Side-chain replacements in a minibinder against a VOC domain-containing protein

The binder covers an acidic helix of a VOC domain-containing protein, along with a neighboring strand and its flanking loops. This surface mixes carboxylates with patches of nonpolar atoms, and the 93-residue binder meets it with its first helix, its fourth helix and the loop preceding the fourth. All structures and binding effects here are computed predictions rather than laboratory measurements.

Target sequence: MPELQRFHLAMPVHDLAAARAFYGELLGCPEGRSADHWVDFDLFGHQFVAHLDTNHPGPAGLTNEVDGDAVPVPHFGVLLTPDAWAELAERLTAAGTSFVIEPHTRFVGEVGEQSTMFLHDPSGNALEFKAFADDAQVFAH

Starting binder sequence: DDDDDDEDKRIQRRLRKIAKKIARTNYKLLIYVKRSGDTKKALRSRRGRRYMRALRRLIRLYRKLQRKAKKPSRFAFFVRRAIRRLRKYLKAL

Co-folded model of the target and the binder:
Amino acid sequence: MPELQRFHLAMPVHDLAAARAFYGELLGCPEGRSADHWVDFDLFGHQFVAHLDTNHPGPAGLTNEVDGDAVPVPHFGVLLTPDAWAELAERLTAAGTSFVIEPHTRFVGEVGEQSTMFLHDPSGNALEFKAFADDAQVFAH
Amino acid sequence: DDDDDDEDKRIQRRLRKIAKKIARTNYKLLIYVKRSGDTKKALRSRRGRRYMRALRRLIRLYRKLQRKAKKPSRFAFFVRRAIRRLRKYLKAL
């Protein structure tokens, strides 16, 4: 089968140690290369770079107000298999994570059944992890 | 009509709470077994048996309450994974 091309993303972070604790330890994403001002992570097969921004105002300075009703924009993340998504949801729930939108399934029992969760990293970047019960539904309409 | 909808909202809140307890217990059990390096030994230990009993009790409570609900819980994926792990671990014993 043809392999999916890897996505690459770099996002500003306020602190590399906090990024390592979040992406490396909490999310379980292995590190790649690093330097004084950046760290690569294997974000479920995609290259994510936490790039230190010494002028970063911190999480409170970058938060756009998002009520529990609204999806934060921008956000990034990965479409995971249902099993990988659910394991991550369990890990984050067990860790006491403060979610923007807690892990849940939408359209239960329907063709478009999907599970999603949103959280912030320590620098206020918004992440979404999503899974479709049926992978064929990723680009369905 | 309105009374039925309010009752189901209350049931859904309870299902959510139980499902999250199941998720936390299920994950802690997984990590405990993985760190032991020996599934049978971990599951036969006092802590392993405590996790298994807690998980079984929570799943029974969840199922009882779900039967009263009008709709499937949005958090049922936690419970399905826990049931799958219980079955796997019981077969390993």

Each mutant is compared with the parent sequence, the best design up to that point. Replacements and bare position numbers refer to the binder, while three-letter names such as Glu90 refer to the target.

The first mutant combines alanine 23 to serine, arginine 24 to methionine and arginine 74 to threonine, and is predicted to diminish binding sharply. In the first helix, methionine reaches Ala94 but loses arginine's contact with Thr93. In the loop, threonine keeps the backbone hydrogen bond to Thr105, but its side chain leans on that residue instead of His104. The long arginines may provide useful reach.

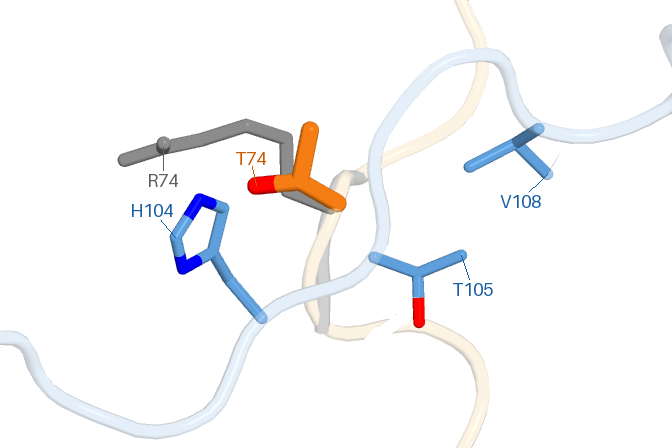
Arginine 74 to threonine near target His104, Thr105 and Val108, with the old side chain gray, the new one orange and target residues blue. The close-ups each come from a single predicted structure, whose polar contacts are dashed; the text follows the consensus of the predictions, so the two can differ.

With glutamine 66 to serine and phenylalanine 75 to glycine, predicted affinity is lower. Neither residue at 66 holds a steady target contact. The loop phenylalanine, however, lies against Glu102, Pro103 and His104, and glycine gives up all of this, making it the likelier cause.

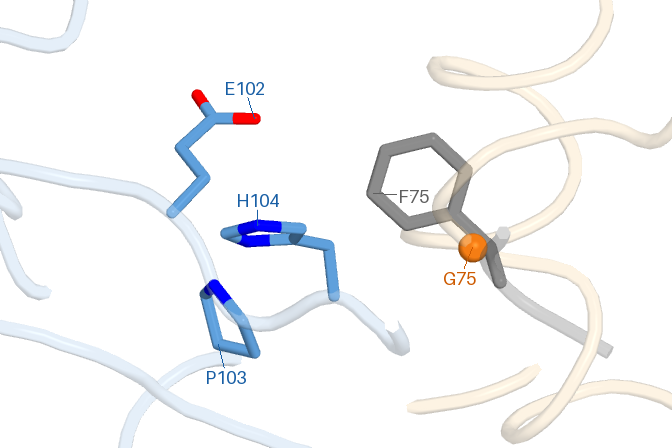
Phenylalanine 75 to glycine beside target Glu102, Pro103 and His104.

Arginine 81 to phenylalanine with arginine 84 to lysine is predicted to boost binding. In the fourth helix, position 81 gives up salt bridges to Asp83 and Glu90, while its new ring rests across Asp83, Ala86, Glu87 and Glu90. Lysine preserves the salt bridge from 84 to Asp83. Even acidic residues have nonpolar stems, which a flat ring may cover well. Both replacements enter the parent sequence.

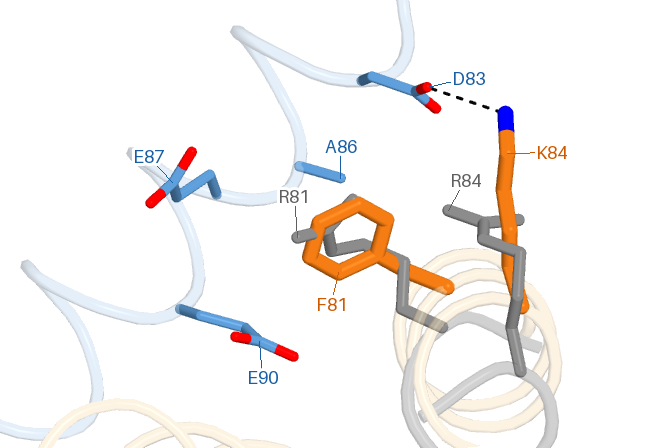
Arginine 81 to phenylalanine and arginine 84 to lysine by target Asp83, Ala86, Glu87 and Glu90.

Tyrosine 27 to phenylalanine with phenylalanine 77 to tyrosine is inferior by the score. The first-helix ring at 27 keeps its neighbors Glu90, Arg91 and Ala94. Tyrosine 77, in the fourth helix, retains Trp85 and gains Ala86 but leaves Ala89, Pro103 and His104, suggesting that its hydroxyl fits poorly there.

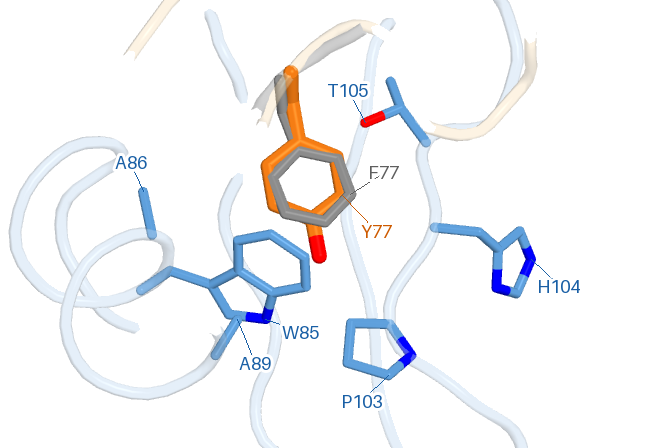
Phenylalanine 77 to tyrosine among target Trp85, Ala86, Ala89, Pro103, His104 and Thr105.

Alanine 23 to leucine, tyrosine 27 to histidine and arginine 80 to tyrosine are together predicted to destabilize the complex severely. The binder has no reliable placement, so new contacts cannot be read. Leucine may crowd Glu90, histidine offers a smaller ring, and tyrosine cannot reproduce the salt bridge from 80 to Glu113.

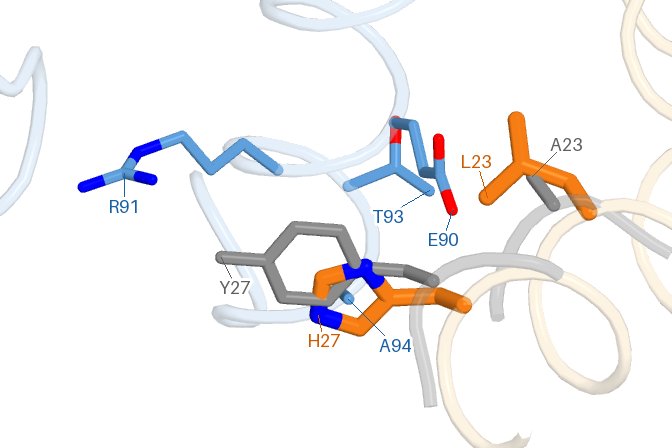
Tyrosine 27 to histidine and alanine 23 to leucine near target Glu90, Arg91, Thr93 and Ala94.

Predicted binding is greatly reduced by alanine 23 to methionine, arginine 74 to isoleucine and phenylalanine 77 to tryptophan. The bound arrangement is again uncertain. Added bulk near Glu90 or Trp85 could be responsible, as could losing the arginine that lies along His104.

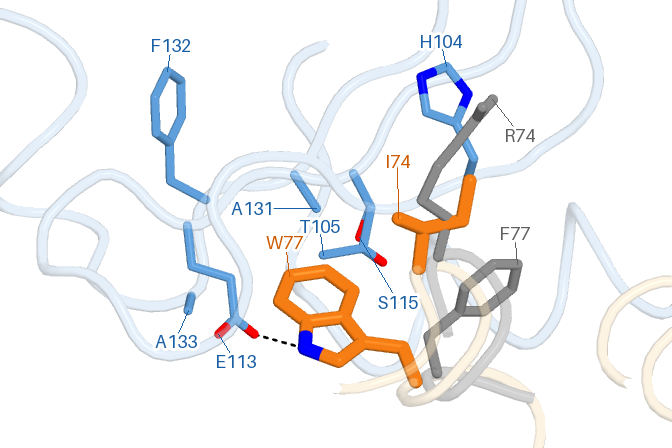
Phenylalanine 77 to tryptophan and arginine 74 to isoleucine, with target His104, Thr105, Glu113 and Ser115.

A mutant with tyrosine 27 to phenylalanine, phenylalanine 77 to tryptophan and arginine 85 to lysine has lower predicted affinity. Position 27 keeps its partners, but lysine drops the salt bridge to Glu90. Tryptophan stays on Trp85 while trading Ala89, Pro103 and His104 for Pro82, Thr105, Ser115, Ala133 and a hydrogen bond with Glu113. This wider reach does not yield a better mutant.

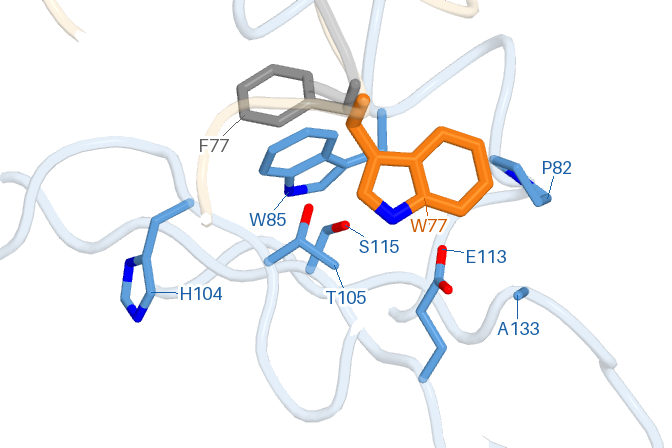
Phenylalanine 77 to tryptophan among target Pro82, Trp85, His104, Thr105, Glu113, Ser115 and Ala133.

Aspartate 5 to glutamate, asparagine 26 to serine and isoleucine 83 to valine are jointly predicted to stabilize the complex. Positions 5 and 83 make no lasting target contact. Serine, in the first helix, keeps the hydrogen bond to Glu90 with less bulk, and the binder's alanine 23 settles against that glutamate. A closer fit is plausible, though no replacement can be credited alone. All three are carried forward.

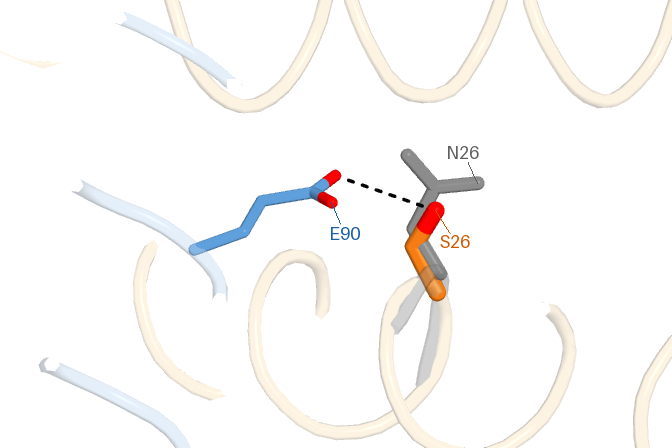
Asparagine 26 to serine beside target Glu90.

Alanine 23 to asparagine with phenylalanine 81 to valine is far inferior by the score. Asparagine adds a hydrogen bond to the backbone of Glu90, but the binder's lysine 20 and arginine 24 come off Thr93, and the arginine also leaves Ala94. Valine reaches only Ala86. The asparagine may prop the helices apart while valine uncovers the acidic patch.

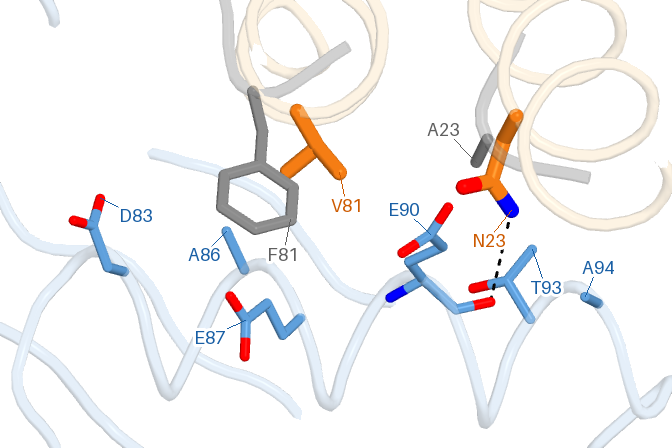
Phenylalanine 81 to valine and alanine 23 to asparagine along target Asp83, Ala86, Glu87, Glu90, Thr93 and Ala94.

For leucine 30 to serine with arginine 85 to isoleucine, predicted binding is essentially unchanged, and the parent sequence stays. The first-helix contact with Glu87 and the fourth-helix salt bridge to Glu90 both disappear, so neither seems essential.

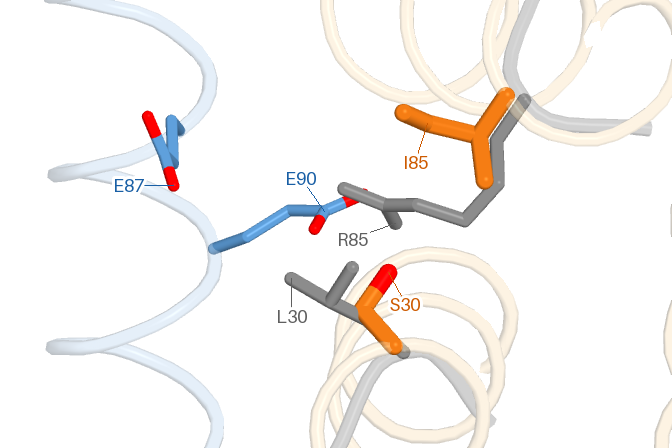
Arginine 85 to isoleucine and leucine 30 to serine near target Glu87 and Glu90.

Proline 72 to glutamate, phenylalanine 75 to glycine and phenylalanine 78 to tryptophan are predicted to diminish binding greatly. The loop lets go of Val108 and of Glu102, Pro103 and His104, and the binder's arginine 16 loses its salt bridge to Glu102. Tryptophan, in the fourth helix, adds Thr93 and Pro103 to its contacts with Ala89 and Glu90, apparently without compensating.

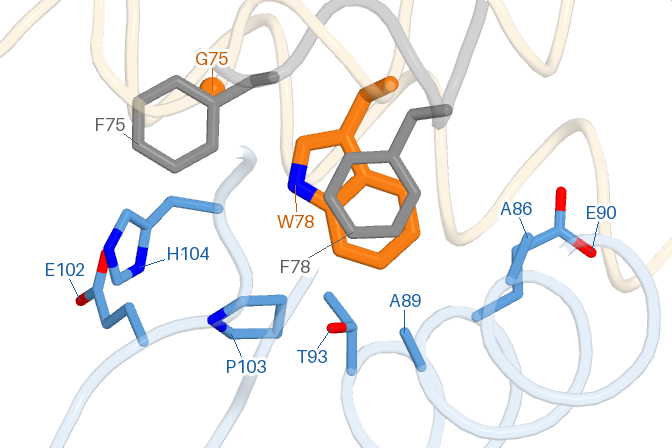
Phenylalanine 78 to tryptophan and phenylalanine 75 to glycine, with target Ala89, Glu90, Thr93, Glu102, Pro103 and His104.

With serine 26 to glutamine, serine 73 to phenylalanine and lysine 84 to tyrosine, predicted affinity is much lower. No dependable binding geometry emerges. Glutamine may be too long beside Glu90, the new loop ring may crowd Val108, and tyrosine lacks the charge that pairs with Asp83.

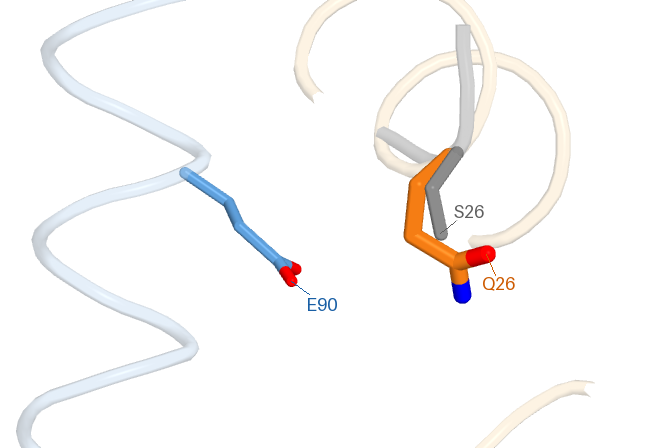
Serine 26 to glutamine next to target Glu90.

Arginine 24 to serine, phenylalanine 77 to threonine and phenylalanine 78 to lysine are predicted to destabilize the complex heavily. The binder's position is unresolved. Removing the rings that cover Trp85, Ala89 and Pro103 plausibly strips the nonpolar center of the interface, while serine shortens the reach toward Thr93 and Ala94.

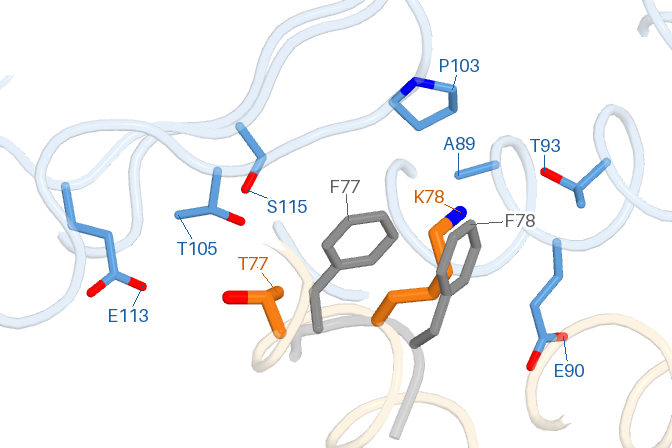
Phenylalanine 77 to threonine and phenylalanine 78 to lysine, laid onto the parent sequence's pose near target Ala89, Glu90, Thr93 and Pro103.

Predicted binding is reduced by arginine 74 to tryptophan, phenylalanine 78 to histidine and phenylalanine 81 to glutamine. Tryptophan preserves both the His104 contact and the backbone bond to Thr105. Histidine and glutamine only graze the target helix, which suggests that these polar side chains sit less snugly than the phenylalanines.

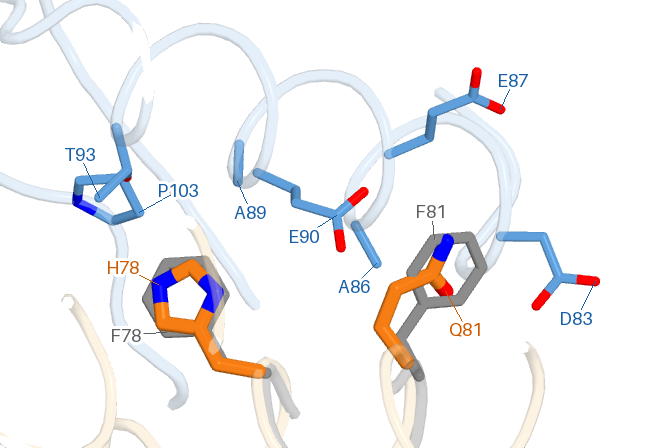
Phenylalanine 81 to glutamine and phenylalanine 78 to histidine along target Asp83, Ala86, Glu87, Ala89, Glu90 and Thr93.

Serine 26 to threonine with arginine 85 to phenylalanine is much inferior by the score, and the binder cannot be placed with confidence. Both original residues bond to Glu90. Since the salt bridge seemed dispensable with isoleucine at 85, threonine's extra methyl or the new ring is a likelier problem than the lost charge.

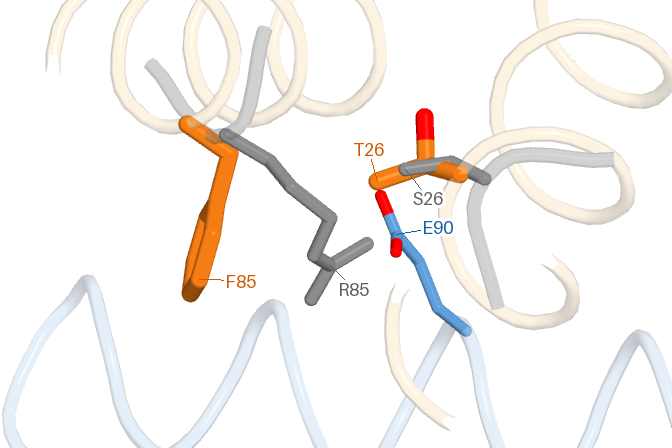
Serine 26 to threonine and arginine 85 to phenylalanine around target Glu90.

Alanine 23 to lysine with arginine 24 to glutamine is predicted to diminish binding strongly. Lysine lies against Glu90 and Thr93 without forming a salt bridge, and glutamine loses Ala94. The binder's lysine 20 also parts from Thr93 and Glu102, and its phenylalanine 78 from Glu90, as though added bulk shifts the interface.

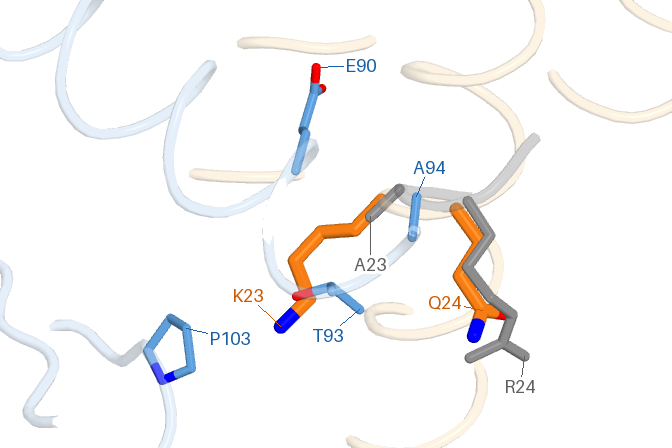
Alanine 23 to lysine and arginine 24 to glutamine near target Glu90, Thr93, Ala94 and Pro103.

Phenylalanine 78 to methionine with arginine 85 to leucine gives far lower predicted affinity, with no trustworthy bound structure. Flexible methionine may be a poor substitute for the ring over Ala89 and Glu90, although leucine's share is unknown.

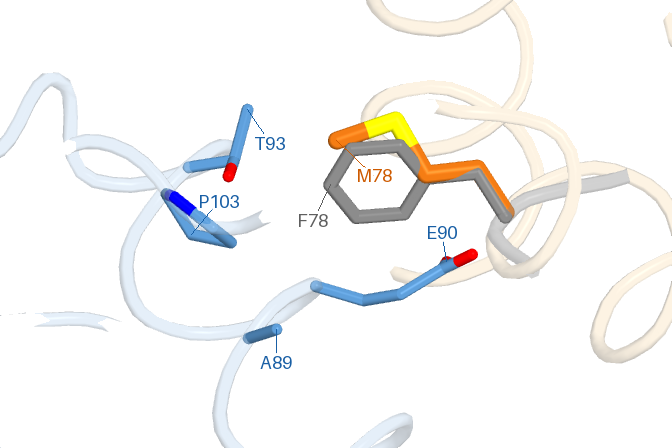
Phenylalanine 78 to methionine beside target Ala89, Glu90, Thr93 and Pro103.

With alanine 23 to glycine and leucine 30 to phenylalanine, predicted binding is improved. Glycine merely brushes Glu90, as the new ring does Glu87, and the binder's phenylalanine 78 shifts from Ala89 toward Thr93. These contacts do not explain the gain, though relief of crowding at 23 would fit the other mutants there. Both replacements are kept.

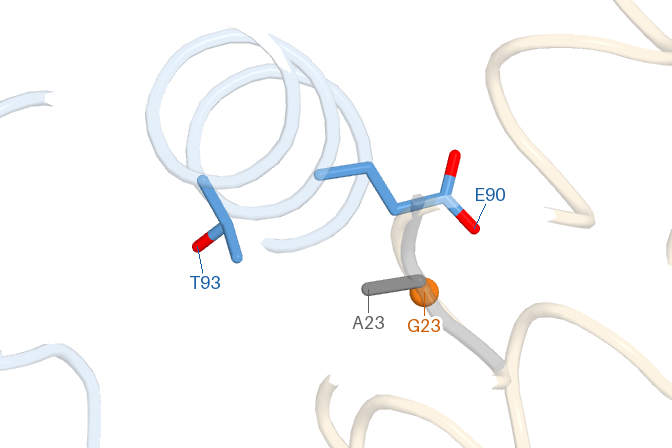
Alanine 23 to glycine facing target Glu90 and Thr93.

This mutant is the best overall, with a confidently modelled interface and predicted binding far stronger than at the start. It carries glutamate 5, glycine 23, serine 26, phenylalanine 30, phenylalanine 81, valine 83 and lysine 84.

Final binder sequence: DDDDEDEDKRIQRRLRKIAKKIGRTSYKLFIYVKRSGDTKKALRSRRGRRYMRALRRLIRLYRKLQRKAKKPSRFAFFVRFAVKRLRKYLKAL

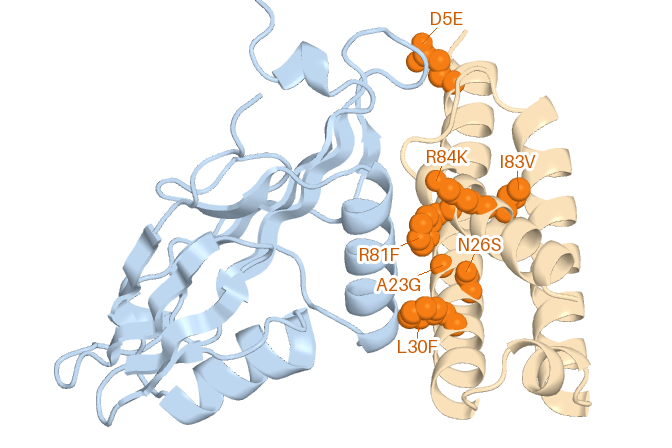
The whole final complex, with the target pale blue, the binder pale orange and side chains that differ from the start as orange spheres.

For this target, the predictions favor an aromatic center: phenylalanine at 75 against Glu102 and His104, at 77 against Trp85, Ala89 and Pro103, at 78 against Glu90 and Thr93, and at 81 across the acidic helix, with tyrosine 27 by Arg91. They favor very little side chain at 23 and a small hydrogen-bond donor at 26, both facing Glu90. Around this center, the best design keeps arginine 24 along Thr93 and Ala94, a loop backbone bond from 74 to Thr105, and positive charges at 16 and 20 for Glu102, at 80 for Glu113 and at 84 for Asp83. The salt bridge from 85 appears optional.

The predictions disfavor anything larger than alanine at 23 or serine at 26, shorter residues at 24, glycine at 75, and smaller, more polar or bulkier substitutes for the central phenylalanines. Because every mutant combines replacements, these preferences are inferences from recurring patterns.